# Side-chain replacements in a minibinder against ClpS

The binder covers a helical surface of ClpS, the ATP-dependent Clp protease adapter protein, here from a Deltaproteobacteria bacterium. This surface mixes nonpolar side chains, such as leucine and methionine, with histidines, glutamines and threonines.

Target sequence: MQMASGGKKDNNRRDGERKEGIGVLEREKVNTKRPKLYRVILHNDDYTTQEFVTHVLVLFFHKSPTEAAHLMLQAHMTGIATIGVYTKDIAESKVNKVMDYARENEHPLLLSMEPDE

Starting binder, 73 residues: SPVVRRLDHKGYTLTVDEDGTLAFAKIGKPDEPLFEFTEDTLEEAEAFFEVLKKNPDKGFKLLLRVVAIVEAQ

Co-folded model of the target and the binder:
Amino acid sequence: MQMASGGKKDNNRRDGERKEGIGVLEREKVNTKRPKLYRVILHNDDYTTQEFVTHVLVLFFHKSPTEAAHLMLQAHMTGIATIGVYTKDIAESKVNKVMDYARENEHPLLLSMEPDE
Amino acid sequence: SPVVRRLDHKGYTLTVDEDGTLAFAKIGKPDEPLFEFTEDTLEEAEAFFEVLKKNPDKGFKLLLRVVAIVEAQ
């Protein structure tokens, strides 16, 4: 009685359409990887103006003026503030771009990045 | 939200509410804050408040400078 299922070629099968099941599985497994995230840290210093810090946070990190001022205050009061969390390549790009911009404008602004754990 | 801390100094007021929101305003216009922000917890907001309370002259001058910076953006 088992042979009935195997003989049902049912023409309802579209074999070519499911042939690449392995490719689908590989894409699904690759897509479940979680990239390591990094937080970007604003450091307080006595030489970078509060106006410049706020400006940088608005321009490069897309903070509202109020959010930027809040982060600037946190760094002023406690020494550091976390600006945001990004993938490694994005965090590196933002840190480098912003510190280059600060040097061009004669500010010693320091950003750093570290694993977000 | 109910205010849990208040500091008045030279025509300005700083309040902390139960949600952890700090608001800096003119005393006569407490519902129109010049600058406000919310901390993740009430405990963090109260810690900020206590730092400013230690020296209200310096603290309120800093907040007025912050208001000017925000308005200039």
């Amino acid at each position: 009685m088992q042979m009935a299922s195997g003989g049902k070629k049912d023409n309802n099968r579209r074999d070519g359409e499911r042939k690449e099941g392995i490719g689908v599985l590989e894409r699904e497994k690759v897509n479940t990887k979680r990239p390591k995230l990094y937080r970007v840290i604003l450091h307080n210093d006595d030489y970078t103006t509060q106006e410049f810090v706020t400006h940088v946070l608005v321009l490069f990190f897309h903070k509202s003026p109020t959010e930027a001022a809040h982060l600037m205050l946190q760094a002023h009061m406690t020494g550091i503030a976390t600006i945001g969390v990004y993938t490694k390549d994005i965090a590196e790009s933002k840190v480098n771009k912003v510190m280059d911009y600060a040097r061009e404008n004669e500010h010693p602004l320091l950003l750093s990045m570290e694993p977000d754990e | 939200s109910p205010v849990v801390r208040r500091l008045d100094h030279k025509g300005y007021t700083l309040t902390v509410d139960e949600d952890g929101t700090l608001a800096f305003a003119k005393i006569g216009k407490p519902d129109e804050p010049l600058f406000e922000f919310t901390e993740d917890t009430l405990e963090e907001a109260e810690a900020f408040f206590e730092v400013l309370k230690k020296n209200p002259d310096k603290g309120f001058k800093l907040l007025l400078r912050v208001v000017a910076i925000v308005e200039a953006q």

Every structure and outcome below is computed, and none has been checked by experiment. Each variant is made from, and compared with, the parent sequence, meaning the best design up to that point. Replacements are always in the binder.

## I69V

Q: What does I69V do in the binder's second helix?

A: Predicted affinity falls sharply. Ile69 rests against the target's Gln50, Glu51 and Thr54, whereas the valine variant cannot be placed reliably on the target. Valine is one carbon shorter and less suited to a helix, so reach or helix stability may be at fault.

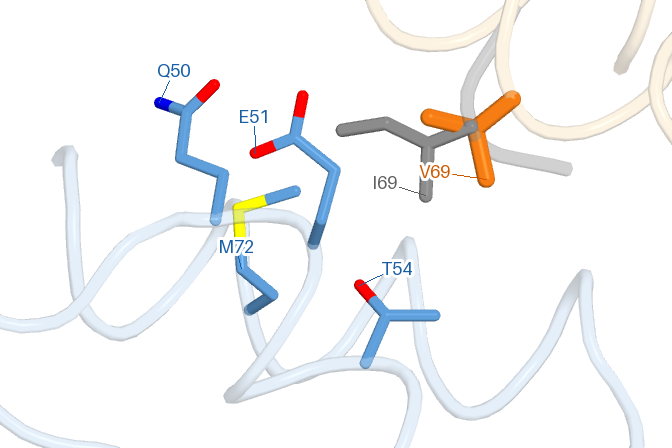
I69V laid onto the parent's pose, with the old side chain gray, the new one orange, and target Gln50, Glu51, Thr54 and Met72 blue. The close-ups each come from a single predicted structure, whose polar contacts are dashed; some don't hold up in repeat predictions, and the text doesn't count them.

## N55Q

Q: How does the binder fare with N55Q, a longer amide in a loop?

A: It is expected to be a much weaker binder. Neither side chain touches the target consistently, although the binder's Gln73 loses contact with target Thr54. The contacts do not account for so large an effect.

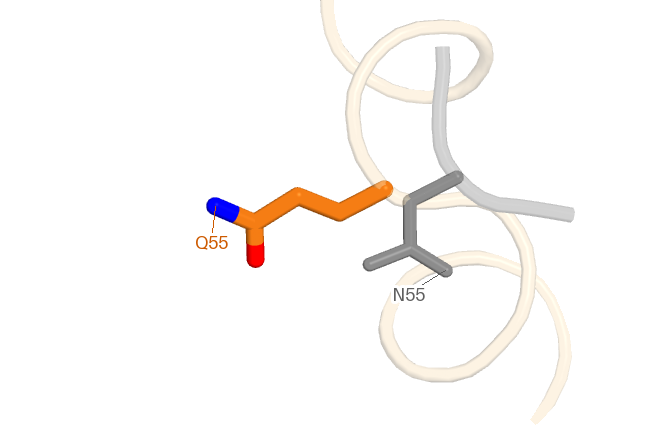
N55Q, with no target residue near enough to be drawn.

## V66L

Q: What follows from V66L in the second helix?

A: The replacement is predicted to be highly damaging. Val66 meets target Leu73, and leucine also reaches Ala69 and Met72. The binder's Phe48 gains target Gln74 and Thr78, and its Leu52 gains Met77, while its Gln73 loses Thr54. Broader contact does not guarantee a better prediction, and the cause of this drop is unclear.

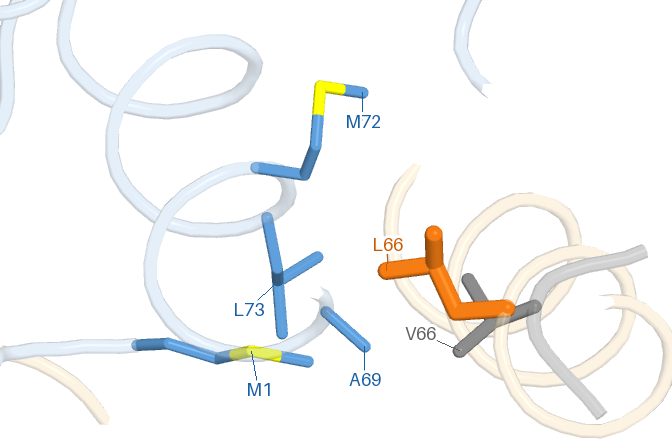
V66L with target Ala69, Met72 and Leu73.

## L22F+G59A

Q: What is the effect of L22F+G59A, in the third strand and second helix?

A: Predicted affinity rises. Position 22 makes no consistent target contact with either residue. Ala59 brushes target Met77, which glycine did not, and may also steady the helix, though neither replacement is tested alone.

The binder's Phe48 and Leu52 gain the same contacts as with V66L, so those gains alone cannot explain the result. Its Val66, Val70 and Gln73 lose target Leu73, Pro65 and Thr54, respectively. This variant becomes the parent sequence.

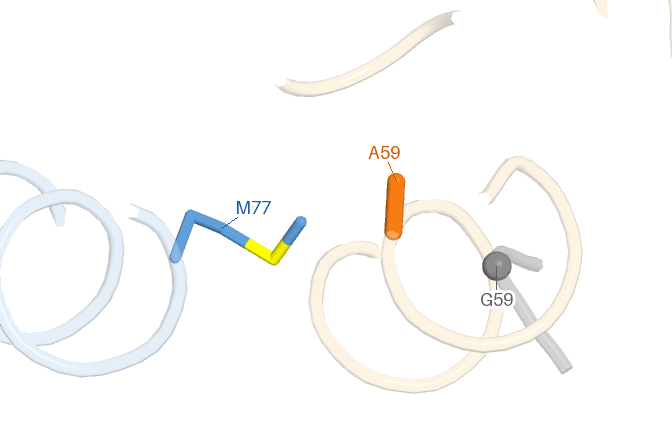
G59A beside target Met77.

## E39A

Q: What happens with E39A, in the loop after the fourth strand?

A: This variant is a far poorer predicted binder. Glu39 hydrogen-bonds to target His70 and Gln74, and alanine, lacking the carboxylate, keeps no steady contact. The binder's Lys58 also loses a hydrogen bond to the backbone of target His76. This parent appears to depend on the glutamate's polar contacts.

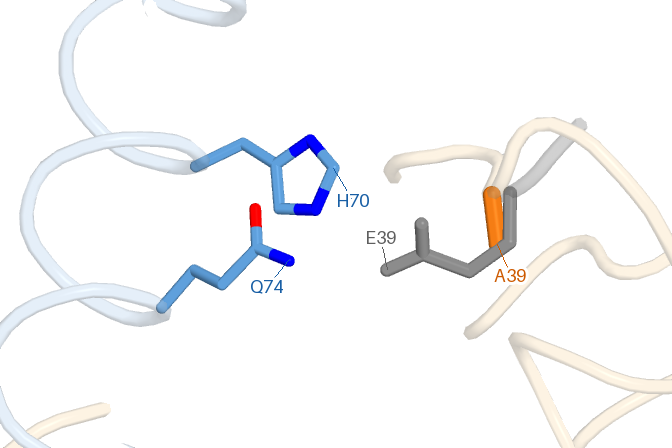
E39A with target His70 and Gln74.

## V66L with Phe22 and Ala59

Q: How does V66L behave in the present parent sequence?

A: It is predicted to be advantageous. Here Val66 contacts only target Ala69, while leucine spans Ala69, Met72 and Leu73. The binder's Leu63 gains Leu73, its Leu62 loses Met77, and its Lys58 trades the backbone hydrogen bond for packing against target His76.

Leucine plausibly fills space that valine leaves open in this parent. Since the same replacement hurt earlier, its value evidently depends on the rest of the binder. The parent sequence now includes Leu66.

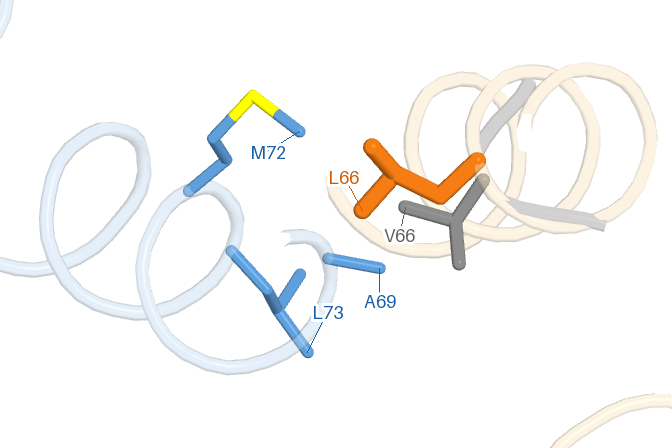
V66L against target Ala69, Met72 and Leu73.

## T38K+V51I

Q: What does T38K+V51I do in the fourth strand and first helix?

A: Predicted affinity is essentially unchanged. Lys38 grazes target His70 as threonine did, and Ile51 lies against target Met77 as valine did. The binder's Ile69 gains target Glu51, but the larger side chains find no new partners of their own. The parent sequence stays as it is.

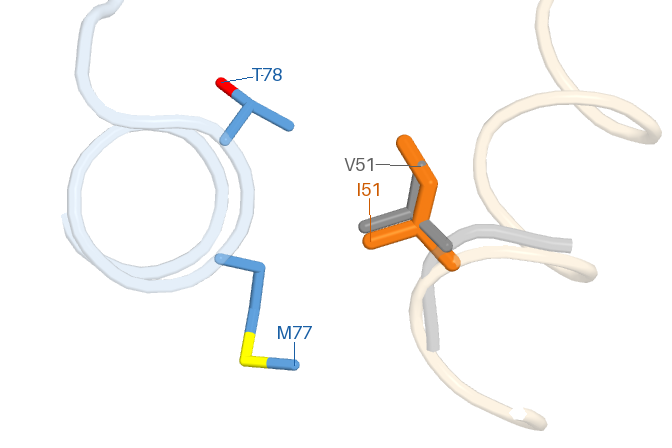
V51I with target Met77 and Thr78.

## N55Q with Phe22, Ala59 and Leu66

Q: What does N55Q do in this setting?

A: It is predicted to be tolerated, with no clear gain. Both amides only skim target Met77. A salt bridge forms between binder Arg65 and target Glu51 without shifting the outcome. The earlier penalty thus seems specific to the starting sequence. This variant is not adopted.

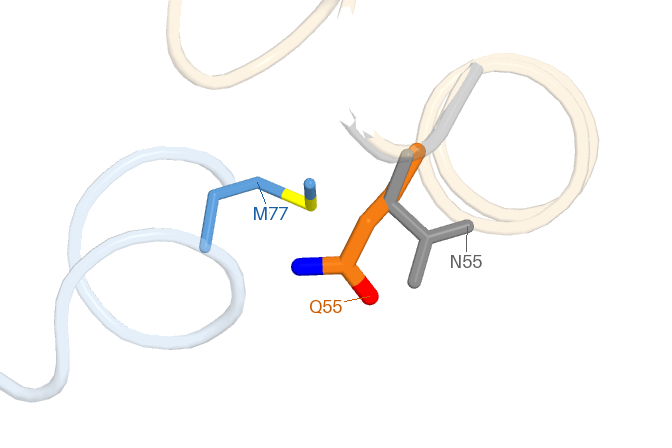
N55Q near target Met77.

## L52F

Q: How does the first helix respond to L52F?

A: Predicted affinity drops steeply. Leu52 sits against target Met77, whereas phenylalanine contacts target Leu73 instead. The rigid ring probably fits poorly in the space leucine occupies, even though both are hydrophobic.

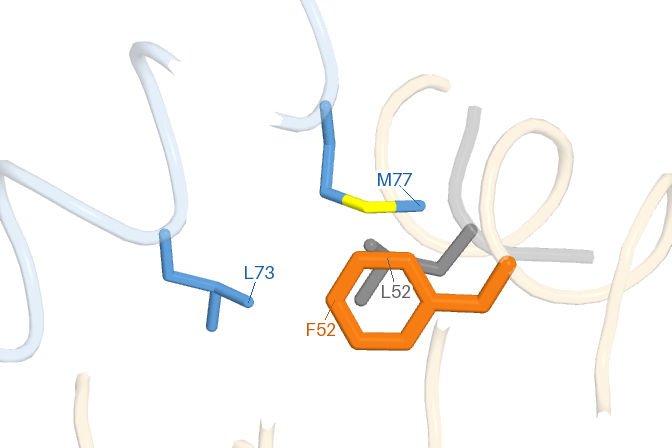
L52F with target Leu73 and Met77.

## R6K+F35L+E39A+N55Q

Q: What comes of combining R6K+F35L+E39A+N55Q?

A: The variant is expected to be a stronger binder. Position 6, in the first strand, still has no steady target contact. Leu35, in the fourth strand, keeps phenylalanine's contacts with target Thr66 and Ala69. Ala39 gives up the hydrogen bonds to target His70 and Gln74, merely brushing His70, and Gln55 stays at the edge of Met77.

Elsewhere, binder Leu52, Leu62 and Ile69 gain target Leu73, Gln50 and Glu51, respectively, while binder Leu66 loses Leu73. Repacking may offset the missing hydrogen bonds, but no single replacement can be credited. All four enter the parent sequence.

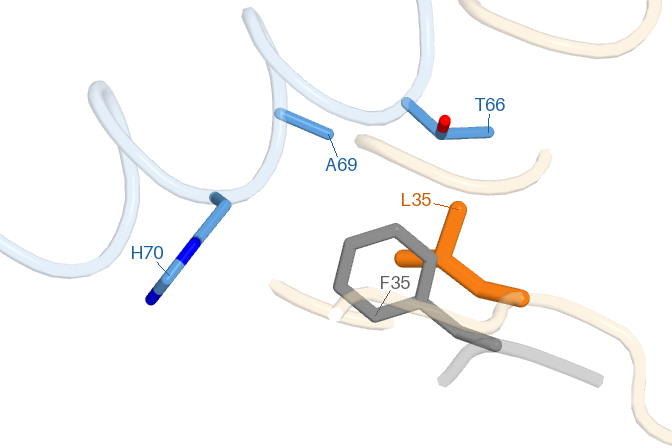
F35L with target Thr66, Ala69 and His70.

## F48V+K58E+L62F+L66G

Q: What does F48V+K58E+L62F+L66G do across the two helices?

A: The set is predicted to be severely damaging, and no dependable binding pose emerges. In the parent, Phe48 covers target Leu73, Gln74, Met77 and Thr78, and Lys58 lies along His76 and Met77. Leu62 meets target Gln50, Leu73 and His76, while Leu66 meets Ala69 and Met72. Valine and glycine remove nonpolar bulk, glutamate reverses a charge, and phenylalanine may crowd its site. Any of these could contribute.

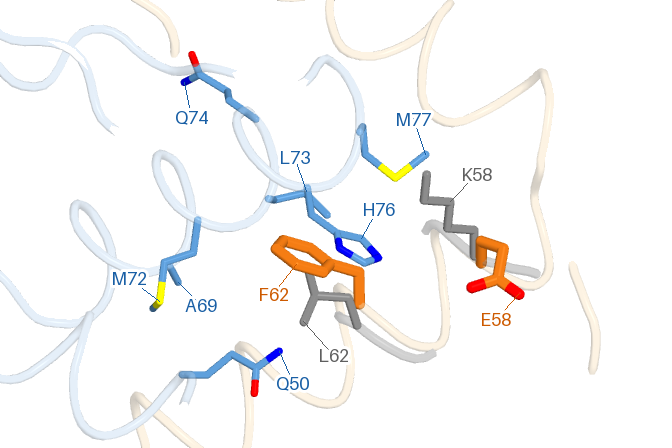
L62F and K58E laid onto the parent's pose, with target residues including Gln50, Leu73, His76 and Met77.

## L35Y

Q: How does L35Y affect the fourth strand's contact with the target?

A: The tyrosine variant is a much poorer predicted binder. Leucine's packing against target Thr66 and Ala69 gives way to hydrogen bonds with the side chain and backbone of target His70. Binder Val70 also loses Thr66, although binder Arg65 and Leu66 gain target Gln50 and Leu73, respectively. Phenylalanine packed here earlier, so the hydroxyl seems a likelier problem than the ring.

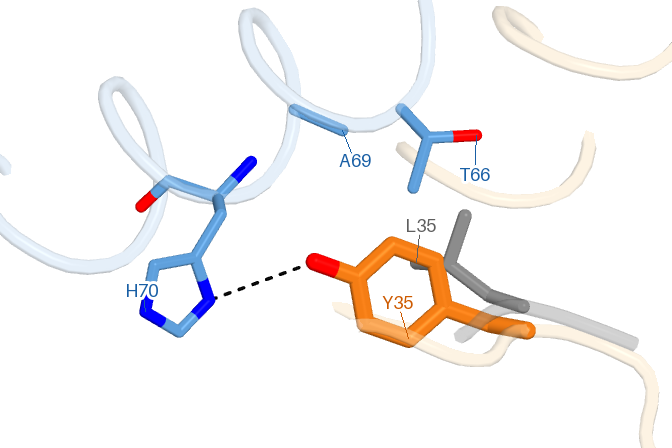
L35Y with target Thr66, Ala69 and His70.

## L35N+E36R

Q: What is the result of L35N+E36R on that strand?

A: Predicted affinity falls a long way. Asn35 only grazes target Thr66 and loses Ala69, while Arg36 skims Thr66 as glutamate did. Binder Leu62 loses target Gln50, and binder Leu66 gains Leu73. As with tyrosine, lost nonpolar packing at position 35 is a plausible cause, though the charge reversal could also matter.

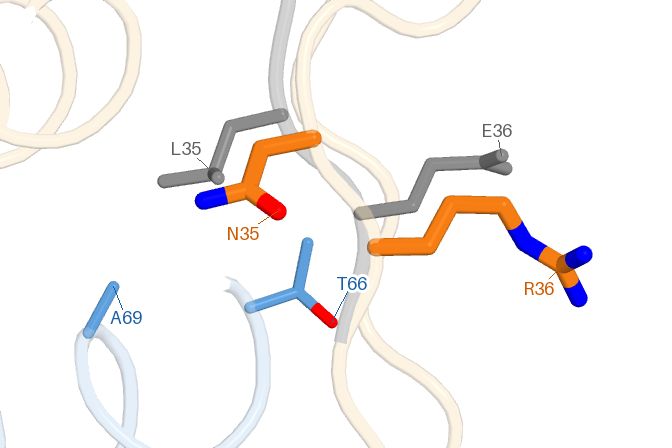
L35N and E36R with target Thr66 and Ala69.

## L35I+Q55M+I69N+Q73L

Q: How does the binder fare with L35I+Q55M+I69N+Q73L?

A: It is expected to bind far more weakly, and its position on the target is uncertain. In the parent, Leu35 contacts target Thr66 and Ala69, Gln55 brushes Met77, Ile69 covers Gln50, Glu51 and Thr54, and the loop residue Gln73 meets Pro65. Given the I69V result, the shorter, polar Asn69 is a reasonable suspect, but its effect is not isolated.

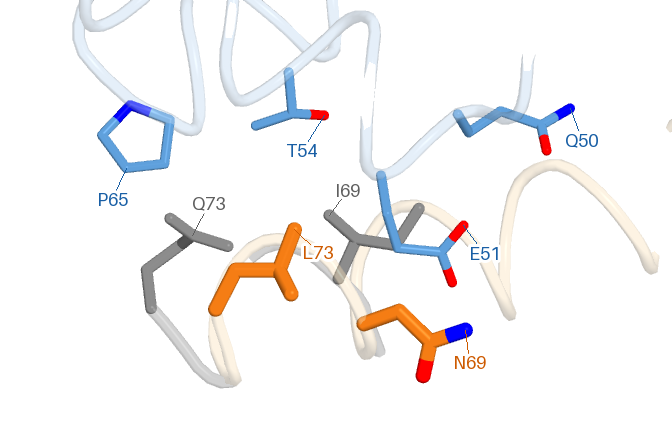
Q73L and I69N laid onto the parent's pose, with target Gln50, Glu51, Thr54 and Pro65.

## A39E+V51A+P56S+L66A

Q: What follows from A39E+V51A+P56S+L66A?

A: Predicted affinity falls. Glu39 restores the hydrogen bonds to target His70 and Gln74. Position 51 still only grazes target Met77 and Thr78, and position 56, in the second helix, has no steady contact either way. Ala66 touches target Leu73 but gives up Ala69 and Met72.

Binder Leu35 loses target Thr66 and Ala69, binder Leu52 loses Leu73, and binder Leu62 gains Met77. The recovered hydrogen bonds apparently do not make up for the lost packing.

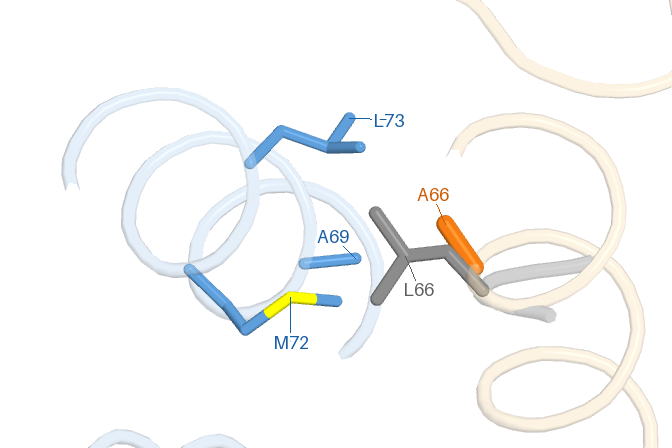
L66A with target Ala69, Met72 and Leu73.

## L52K+K58M+L62M+R65E

Q: What does L52K+K58M+L62M+R65E do to the helices?

A: The combination is predicted to be very damaging, leaving no trustworthy pose. Lysine puts a charge where Leu52 met target Leu73 and Met77. Glutamate brings a negative charge near target Glu51, which Arg65 brushed along with Gln50. The methionines replace Lys58 and Leu62, both in contact with target His76. A buried charge or charge repulsion could be responsible, but the replacements cannot be separated.

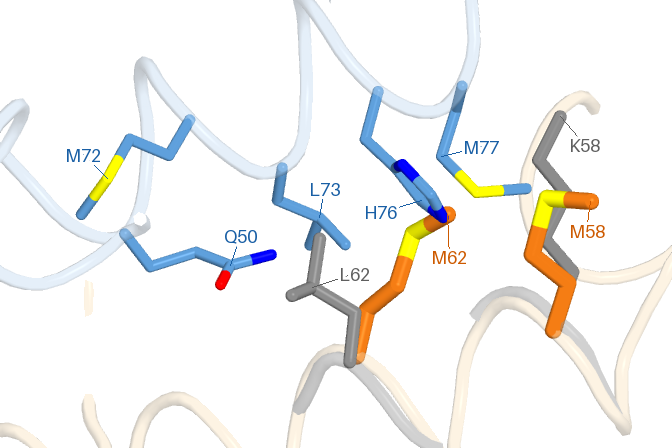
L62M and K58M laid onto the parent's pose, with target Gln50, Met72, Leu73, His76 and Met77.

## V51T

Q: What is the effect of V51T in the first helix?

A: Predicted affinity holds about level. Threonine resembles valine in shape and makes the same glancing contact with target Met77 and Thr78, though binder Phe48 loses Thr78. The position seems peripheral enough to accept a hydroxyl. The parent sequence is retained.

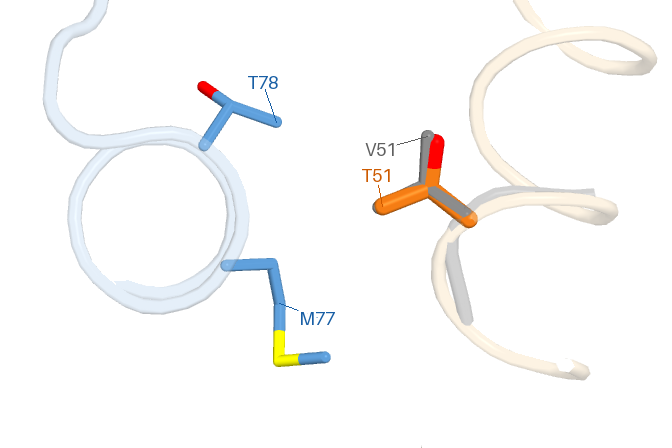
V51T with target Met77 and Thr78.

## R6K+L22F+F35L+E39A+N55Q+G59A+V66L

The best design carries these replacements. It is a far better predicted binder than the starting sequence, and its interface is modelled with confidence.

Final binder: SPVVRKLDHKGYTLTVDEDGTFAFAKIGKPDEPLLEFTADTLEEAEAFFEVLKKQPDKAFKLLLRLVAIVEAQ

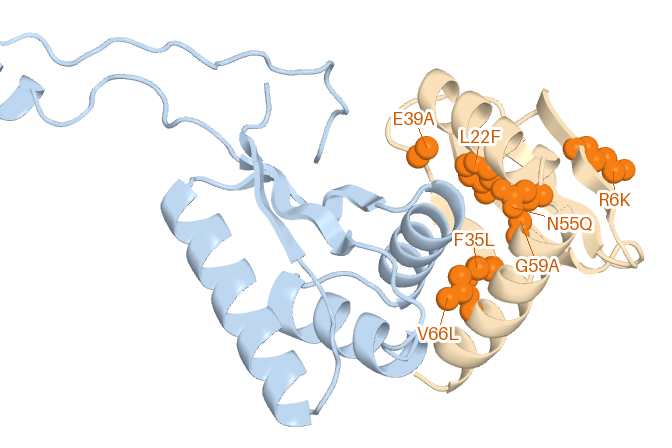
The final complex, with the target pale blue, the binder pale orange, and side chains that differ from the start as orange spheres.

## What this target wants from a binder

The predictions favor closely fitted nonpolar side chains around target Leu73 and Met77. The binder supplies Phe37, Phe48, Leu52, Leu62 and Leu63, with a small Ala59 and with Lys58 lying along target His76 and Met77. At binder position 52, leucine is preferred to phenylalanine.

Toward target Thr66 and Ala69, binder position 35 suits a nonpolar residue such as leucine. Leucine at binder position 66 covers target Ala69 and Met72, but helps only once Phe22 and Ala59 are present. Isoleucine is favored at binder position 69, facing target Gln50, Glu51 and Thr54, while binder Val70 and Gln73 cover target Pro65. Binder position 51 is more permissive, and the need for Glu39's hydrogen bonds depends on the surrounding sequence.

The predictions argue against shortening binder Ile69, placing polar groups at position 35, or making several changes of size and charge at once on the helices' contact faces. They favor keeping the nonpolar fit over trading it for hydrogen bonds.